# A nanobody against a bacterial DUF1540 protein

A histidine on a β-strand marks the site studied here, on a DUF1540 domain-containing protein from bacteria. Its ring can both accept hydrophobic company and form hydrogen bonds, and the surrounding surface mixes leucines with charged side chains. The binder is a 124-residue nanobody. All structures are computer models, and all effects on binding are predicted from them rather than measured.

Target: MAMKIPHVLDCKVKSCSYNKDATCHTMAITIGQGSDPMCDTFTHLPICGGVKEAKTFVGACKMSDCSHNKNLECSAEGVHVAMKHNQPDCLTFLKR

Starting nanobody: QVQLQESGGGLVQAGGSLRLSCAASEHIDSFFALGWFRQAPGKEREFVAAITSYGGRTYYADSVKGRFTISRDNAKRTQYLQMSSLKPEDTAVYYCAALKGYGYLDDPDDYDYWGQGTQVTVSS

Backbone model:
């Protein structure tokens, strides 16, 4: 039985301390802030954060109105994160 | 600019299959996403499927998941929507679209280029 891991396939949020070369390097992210599918793990500090070989995944998702959301977990095989509406959003969000 | 043209629409019996094609006038293989939307009379345009360039991942509306497959052939500058197990509820004008920048896959306002549409009619 193959488990589908919701990896962060790319992240174009260059200002995030975890971002290097369009790749997230923290271990896991949380998606959702209020009603927005925002990366809630976003951090803008003058430091290079994360782990070099991290294969970041969505560890939790608060967006209960996303079709990929099952019990506050992401069931997508992968997600894309970028700036939209001046915030770091999960662009893989699909409204139920 | 980029021009998209759908083909392959038509009349098909319920339970049947149909393959839609969408040809691009230019290479669009680096665009963030290519997608399909549909619009039935009296309804808003709704998301059907999308394929992203990075990772080649596909995403589907719940109403078509398991029945429709989106794919692309970059050498032919063409994307496809293979539809199977068609239902009368799938009757609509189907539009292909391309998203050059970044945006939500299911938000038609985020897509930059659109085809003219092709009619798909599923009879019972």

Numbering runs sequentially along each chain, not by an antibody scheme. Every change is in the nanobody, and each mutant is compared with the parent sequence, the best design up to that point.

## 1. R57D and D110S

R57 in CDR2 lies against target L9 and forms a salt bridge with target E77, while D110 in CDR3 pairs with target K84. The mutant ranks far worse and yields no reliable model of the complex. Neither salt bridge is chemically possible any longer, and aspartate may be repelled by E77.

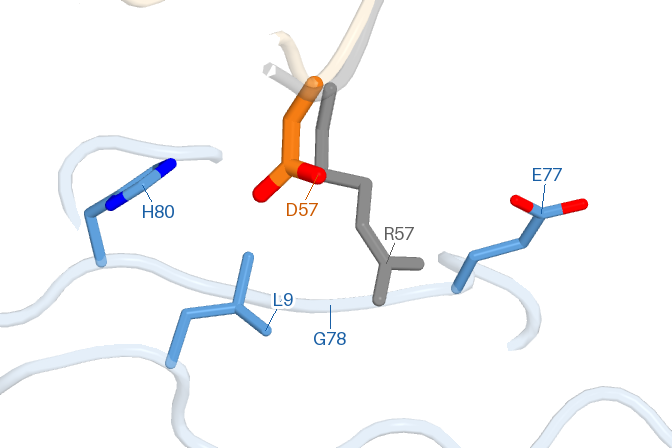
R57D laid onto the parent's pose near target L9 and E77, with the old side chain gray, the new one orange and target residues blue. In every panel, a dashed line is a polar contact in that particular model; the text follows the consensus of the predictions, so the two can differ.

## 2. Y59E and Y102F

Y59 in CDR2 contacts target H80 and T92, and hydrogen-bonds to H80 and the target backbone at G78. Y102 in CDR3 rests on target K12, A82 and L91. Predicted binding is much weaker, with no trustworthy pose. Phenylalanine removes only a hydroxyl, so trading the ring of Y59 for a charge is the likelier cause, though the two are not separated.

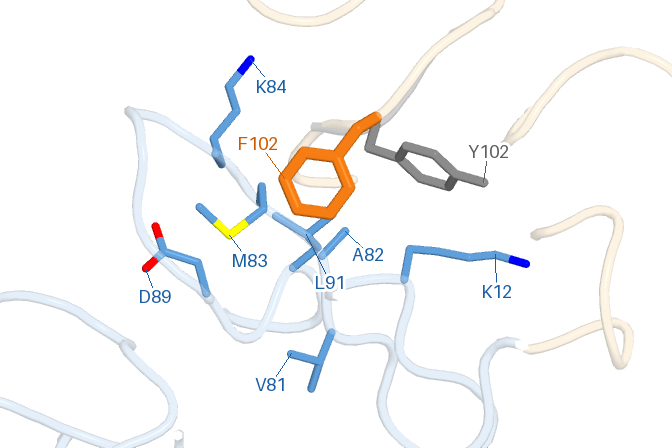
Y102F overlaid on the parent's pose, beside target K12, A82 and L91.

## 3. Y54G and Y104N

Y54 in CDR2 touches target L9 and D10. Y104 in CDR3 spans target P37, K84, D89, L91 and F93, and hydrogen-bonds to D89. The result is a large predicted loss, and the binder cannot be placed with confidence. Removing both rings probably gives up too much buried surface.

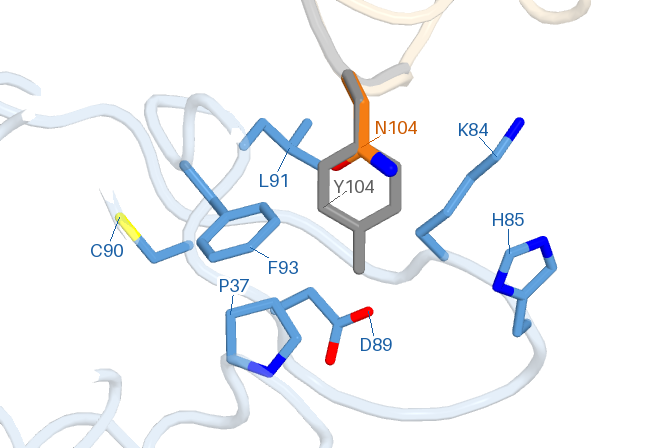
Y104N superposed on the parent's pose, among target P37, K84, D89 and L91.

## 4. Y102W and Y104H

Both CDR3 tyrosines, which share target L91, become other aromatics. Predicted affinity is far lower, and no convincing complex emerges. Aromatic character alone seems insufficient: tryptophan is bulkier than tyrosine, and histidine may fall short of target D89.

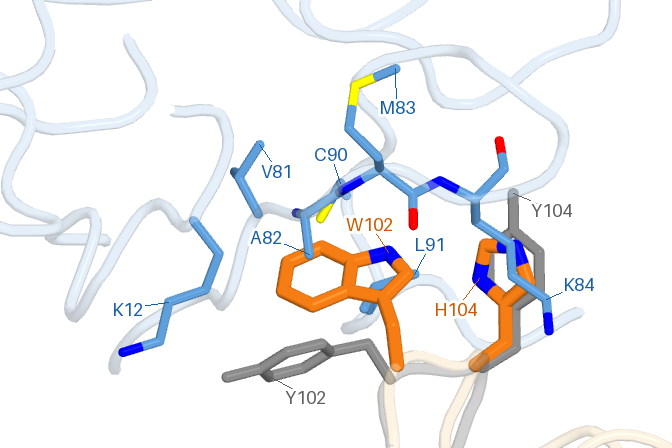
Y102W and Y104H laid onto the parent's pose, near target K12, A82, K84 and L91.

## 5. Y54Q and Y102L

Glutamine replaces the ring beside target L9 and D10, and leucine the ring beside target K12, A82 and L91. This mutant ranks far below the parent sequence, and its pose is uncertain. Leucine would seem a reasonable neighbor for A82 and L91, and no contacts are available to explain the loss.

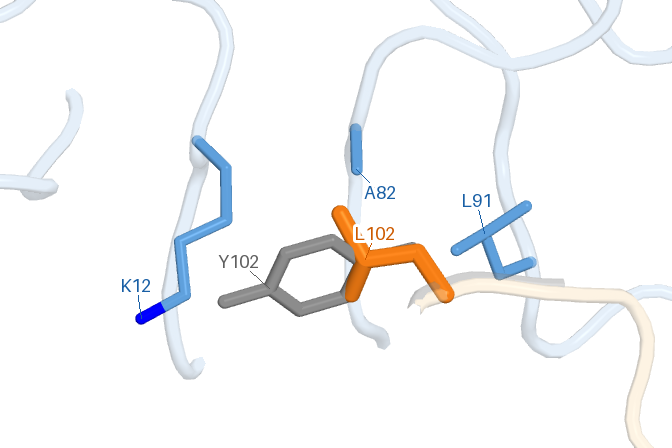
Y102L with target K12, A82 and L91.

## 6. Y54M and Y59N

Y54, next to target L9 and D10, becomes a flexible methionine, and Y59, next to target G78, H80 and T92, becomes asparagine. Predicted binding weakens sharply, leaving no dependable pose. Asparagine can form hydrogen bonds but is probably too short to reproduce those of tyrosine; methionine may contribute too.

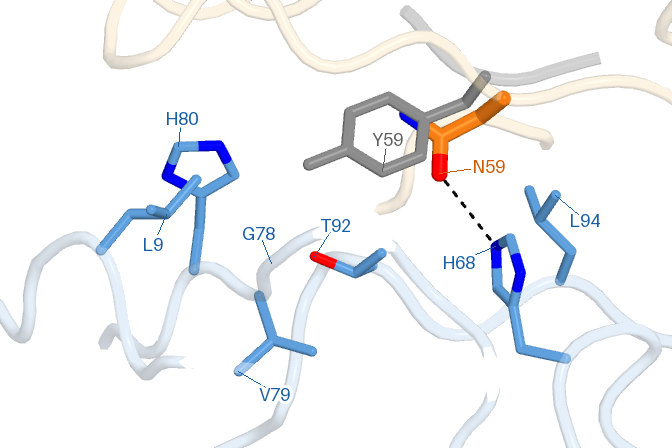
Y59N with target G78, H80 and T92.

## 7. Y54T and Y102D

Small polar residues replace Y54, at target L9 and D10, and Y102, at target K12, A82 and L91. The mutant ranks better and becomes the parent sequence, carrying both changes forward.

T54 keeps the old contacts, adds target H80 and hydrogen-bonds to D10. D102 also keeps its neighbors and forms a salt bridge with K12. Each supplies a polar partner for a charge that the tyrosine only leaned against, which plausibly explains the predicted gain, although their shares are unknown.

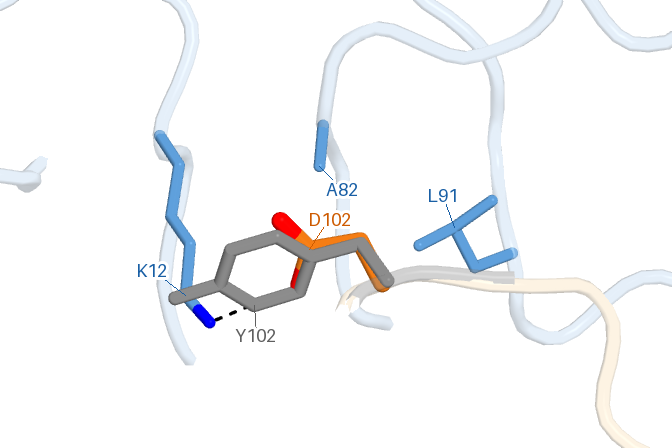
Y102D with target K12, A82 and L91.

## 8. R57K and Y104D

In the new parent sequence, R57 touches target L9 without the salt bridge to E77, and Y104 still hydrogen-bonds to target D89. Predicted affinity falls steeply, and no pose is credible. Lysine preserves the charge at 57, so suspicion falls on D104, which removes the ring and brings an acid toward D89.

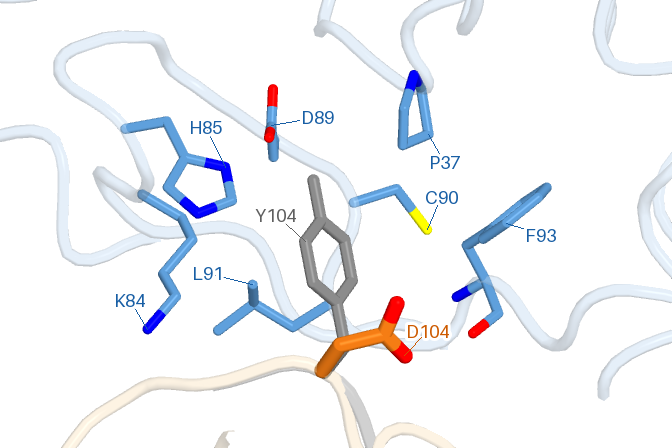
Y104D overlaid on the parent's pose, near target K84, D89 and L91.

## 9. R57N and G103T

R57 contacts target L9, and G103 in CDR3 only grazes target K84 and L91. The mutant ranks far worse, without a reliable pose. A branched side chain at 103 may crowd the target or restrict a bend that glycine allows, but the asparagine cannot be excluded as a cause.

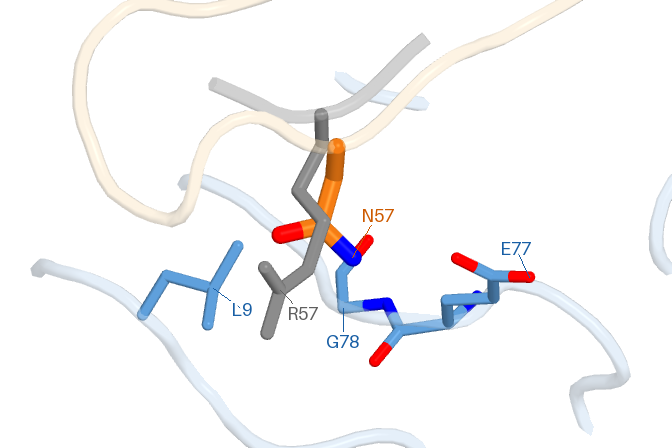
R57N with target L9, E77 and G78.

## 10. T54R and D106P

T54 sits among target L9, D10 and H80, hydrogen-bonded to D10. D106 in CDR3 touches target L94 and hydrogen-bonds to the target backbone at K95. A large predicted loss follows, with the complex poorly defined. Arginine could pair with D10 but may be too long for this spot, and proline may distort CDR3.

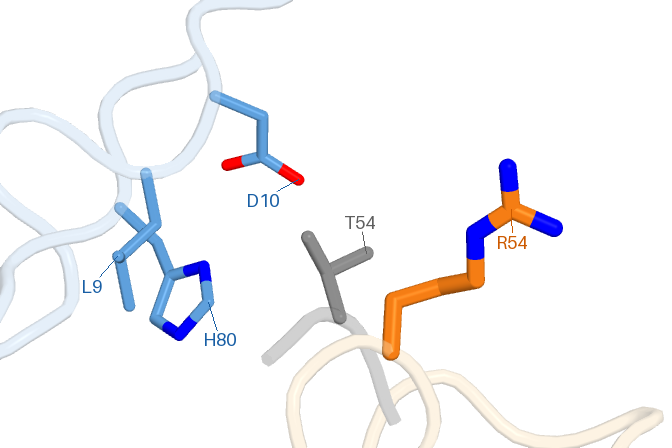
T54R superposed on the parent's pose, beside target L9, D10 and H80.

## 11. Y104R and D110K

Y104 and D110 both contact target K84, one through packing and the other through a salt bridge. With both made basic, predicted binding is far weaker and no pose can be trusted. Repulsion from K84 is a likely reason, together with loss of the ring.

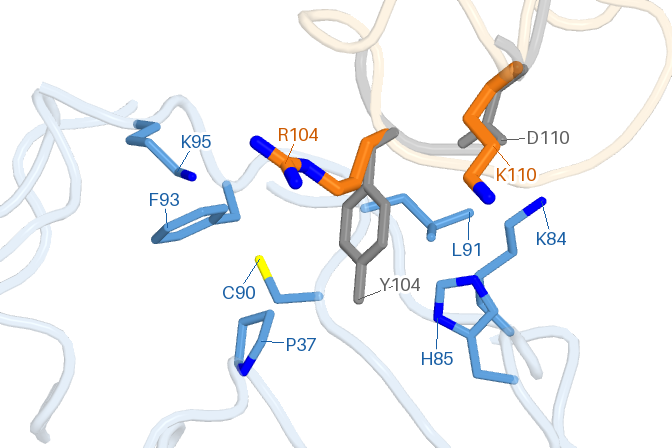
Y104R and D110K laid onto the parent's pose, near target P37, K84 and L91.

## 12. D106N and D110A

These changes neutralize D106, which lies by target L94 and K95, and D110, the partner of target K84. Predicted affinity is much lower, and the binder's placement is unresolved. Asparagine keeps the size and some hydrogen-bonding ability of aspartate, whereas alanine cannot form a salt bridge, making position 110 the stronger suspect.

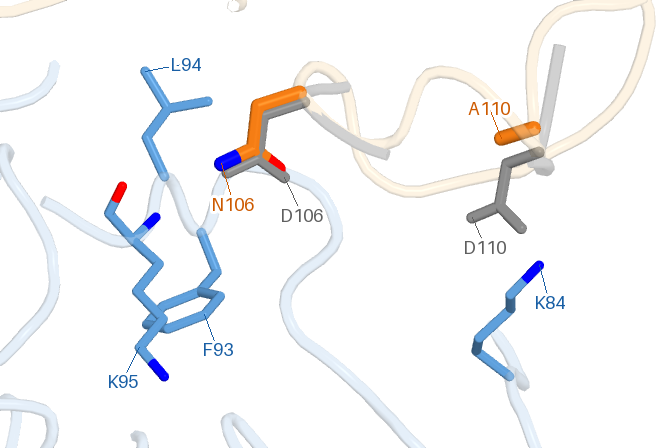
D106N and D110A with target K84, L94 and K95.

## 13. T54D and Y104L

T54 hydrogen-bonds to target D10, while Y104 covers the patch around target P37 and L91 and bonds to D89. The mutant ranks far worse and gives no firm pose. Both changes are plausible causes: D54 would face another acid, and leucine offers neither a flat ring nor a hydroxyl.

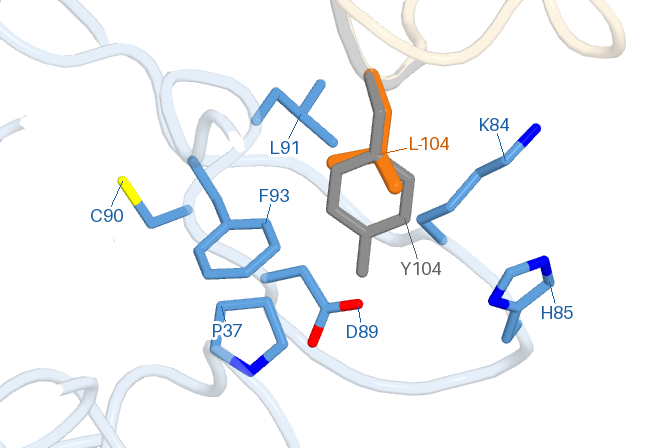
Y104L overlaid on the parent's pose, among target P37, K84, D89 and L91.

## 14. R57P and D106G

R57 rests on target L9, and D106 meets target L94 and the backbone of K95. Replacing them with proline and glycine brings a large predicted gain, and both changes pass into the parent sequence.

P57 lies against target L9 and E77, while G106 only brushes target F93 and L94 and loses the bond to K95. Their neighbors gain backbone hydrogen bonds: binder T58 with target E77, and binder L105 with the main chain of target L91. Y104 now contacts target H85 and no longer packs against D89, though that hydrogen bond remains. Proline may steady CDR2 while glycine lets CDR3 settle closer, but neither is tested alone.

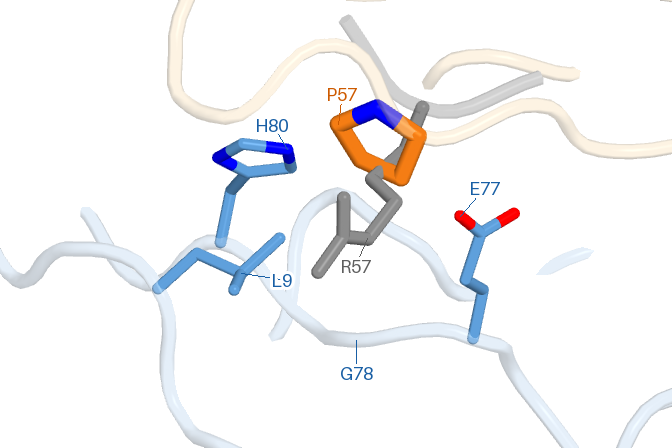
R57P with target L9, E77 and G78.

## 15. P57R and Y104W

P57, against target L9 and E77, reverts to arginine, and Y104, bonded to target D89, becomes tryptophan. Predicted binding is much weaker. R57 forms a salt bridge with E77, but binder T58 loses its backbone bond to that residue and T54 loses L9. W104 keeps the contacts with target P37, K84, H85 and L91, but not the bond to D89. The salt bridge apparently cannot repay these losses.

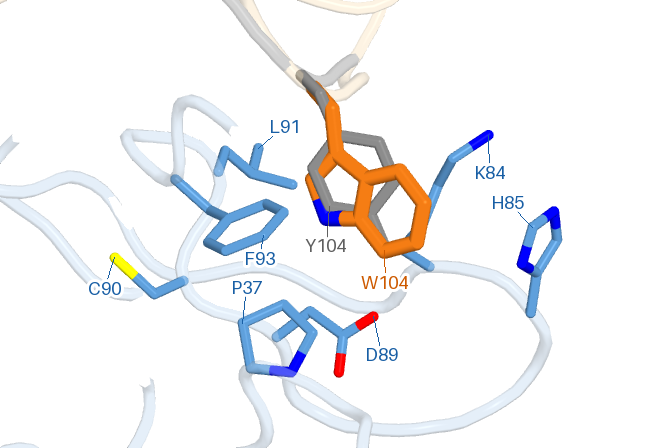
Y104W with target P37, K84, H85, D89 and L91.

## 16. F32L and T52Q

F32 in CDR1 contacts target H80 and L91, and T52 in CDR2 both touches and hydrogen-bonds to H80. The mutant ranks far worse. L32 retains only H80. Q52 keeps its hydrogen bond, yet binder T54 loses all contact with target L9 and D10. The longer glutamine may displace CDR2, while leucine seems too small to bridge H80 and L91.

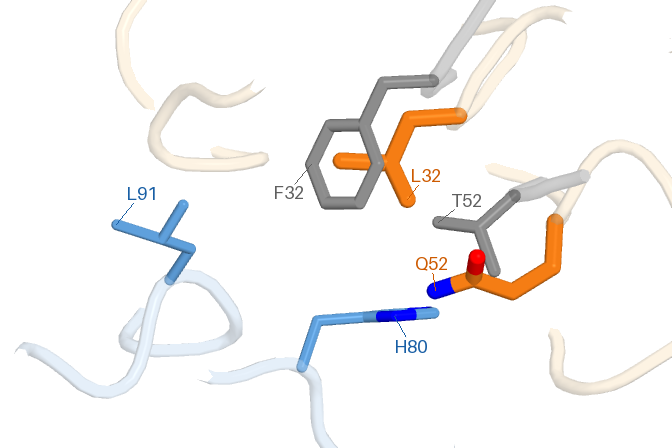
T52Q and F32L with target H80 and L91.

## 17. D102E and G106K

D102, paired with target K12, grows by a methylene, and G106, just skimming target F93 and L94, becomes lysine. Predicted affinity drops greatly, with no reliable pose. Glutamate may misplace the charge, or lysine may hinder the close approach of CDR3 and be repelled by target K95.

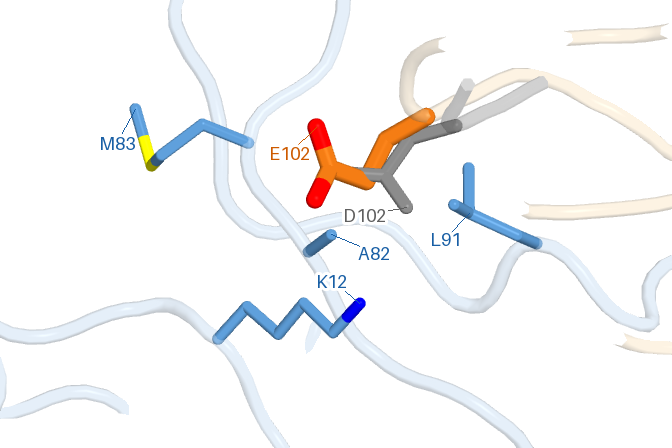
D102E with target K12, A82 and L91.

## 18. T52S and D110E

Both changes are conservative, affecting the hydrogen bond to target H80 and the salt bridge to target K84. The mutant ranks worse. Both interactions survive, but binder T54 no longer packs against target L9 and D10, and binder Y59 loses its bond to H80. Since these losses lie in CDR2, the methyl of T52 may help position that loop, although E110 could also matter.

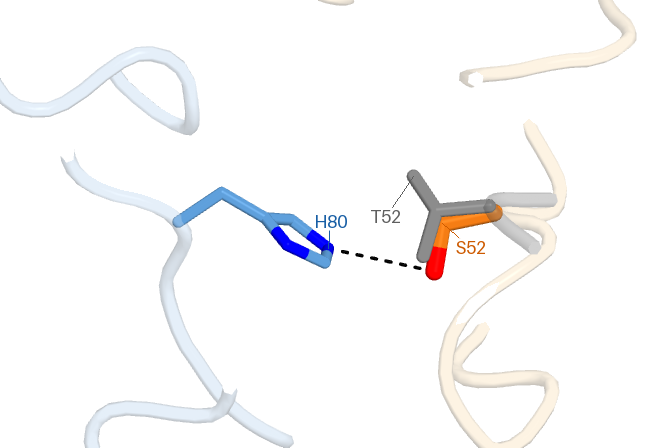
T52S with target H80.

## 19. Y59I and G106Y

Y59 contacts target G78 and T92 and hydrogen-bonds to G78 and H80, while G106 makes only slight contact with target F93 and L94. The outcome is a large predicted loss. Y106 lies against target F93, L94 and K95, and binder P57 gains target G78. However, I59 touches only target H68, and binder T54 loses target L9 and D10. The added surface apparently fails to offset a disturbed CDR2.

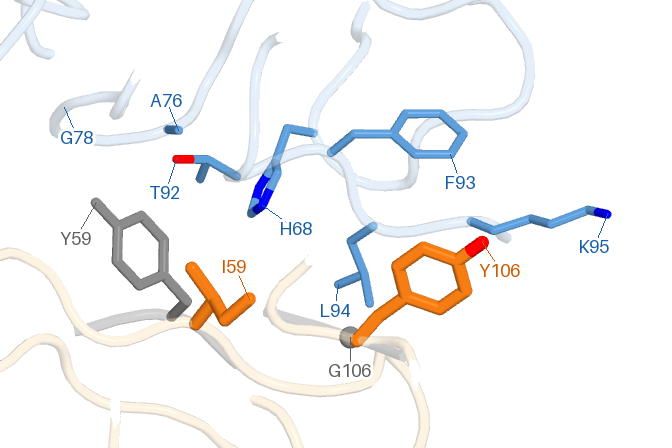
Y59I and G106Y with target H68, G78, F93, L94 and K95.

## What the target asks of a binder

The best design is mutant 14, which carries Y54T, R57P, Y102D and D106G. It ranks far above the starting nanobody, and its interface is modelled with confidence.

Final nanobody: QVQLQESGGGLVQAGGSLRLSCAASEHIDSFFALGWFRQAPGKEREFVAAITSTGGPTYYADSVKGRFTISRDNAKRTQYLQMSSLKPEDTAVYYCAALKGDGYLGDPDDYDYWGQGTQVTVSS

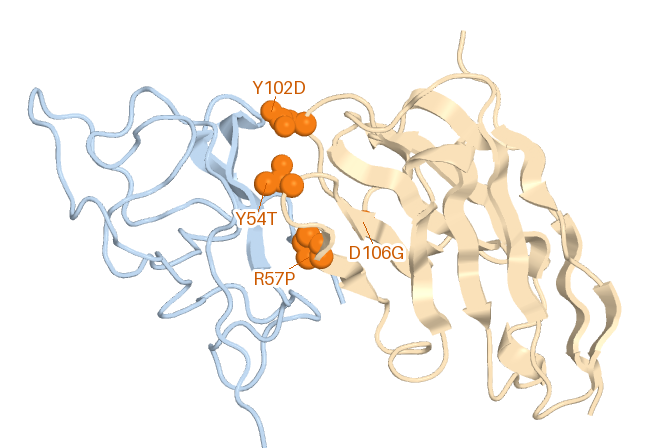
The final complex, with the target pale blue, the binder pale orange and the side chains that differ from the start as orange spheres.

Because the changes come in pairs, preferences at single positions remain inferences. The predictions favor surrounding target H80 with binder F32, T52, T54 and Y59, with a compact hydroxyl side chain at 54 to bond to target D10. They favor tyrosine at 59 and 104, where ring and hydrogen bond work together; every mutant replacing either ranks far worse.

The predictions also favor short acids at binder 102 and 110, opposite target K12 and K84. Proline at 57 and glycine at 106 accompany the backbone bonds from binder T58 and L105 to target E77 and L91. In the framework, F47 covers target L94 and D62 pairs with target R96, though neither is varied.

They disfavor removing the charge at binder 110, placing like charges face to face, and adding bulk at 52, 103 or 106. A new salt bridge or a larger contact patch appears to be worth little if it costs the neighboring hydrogen bonds.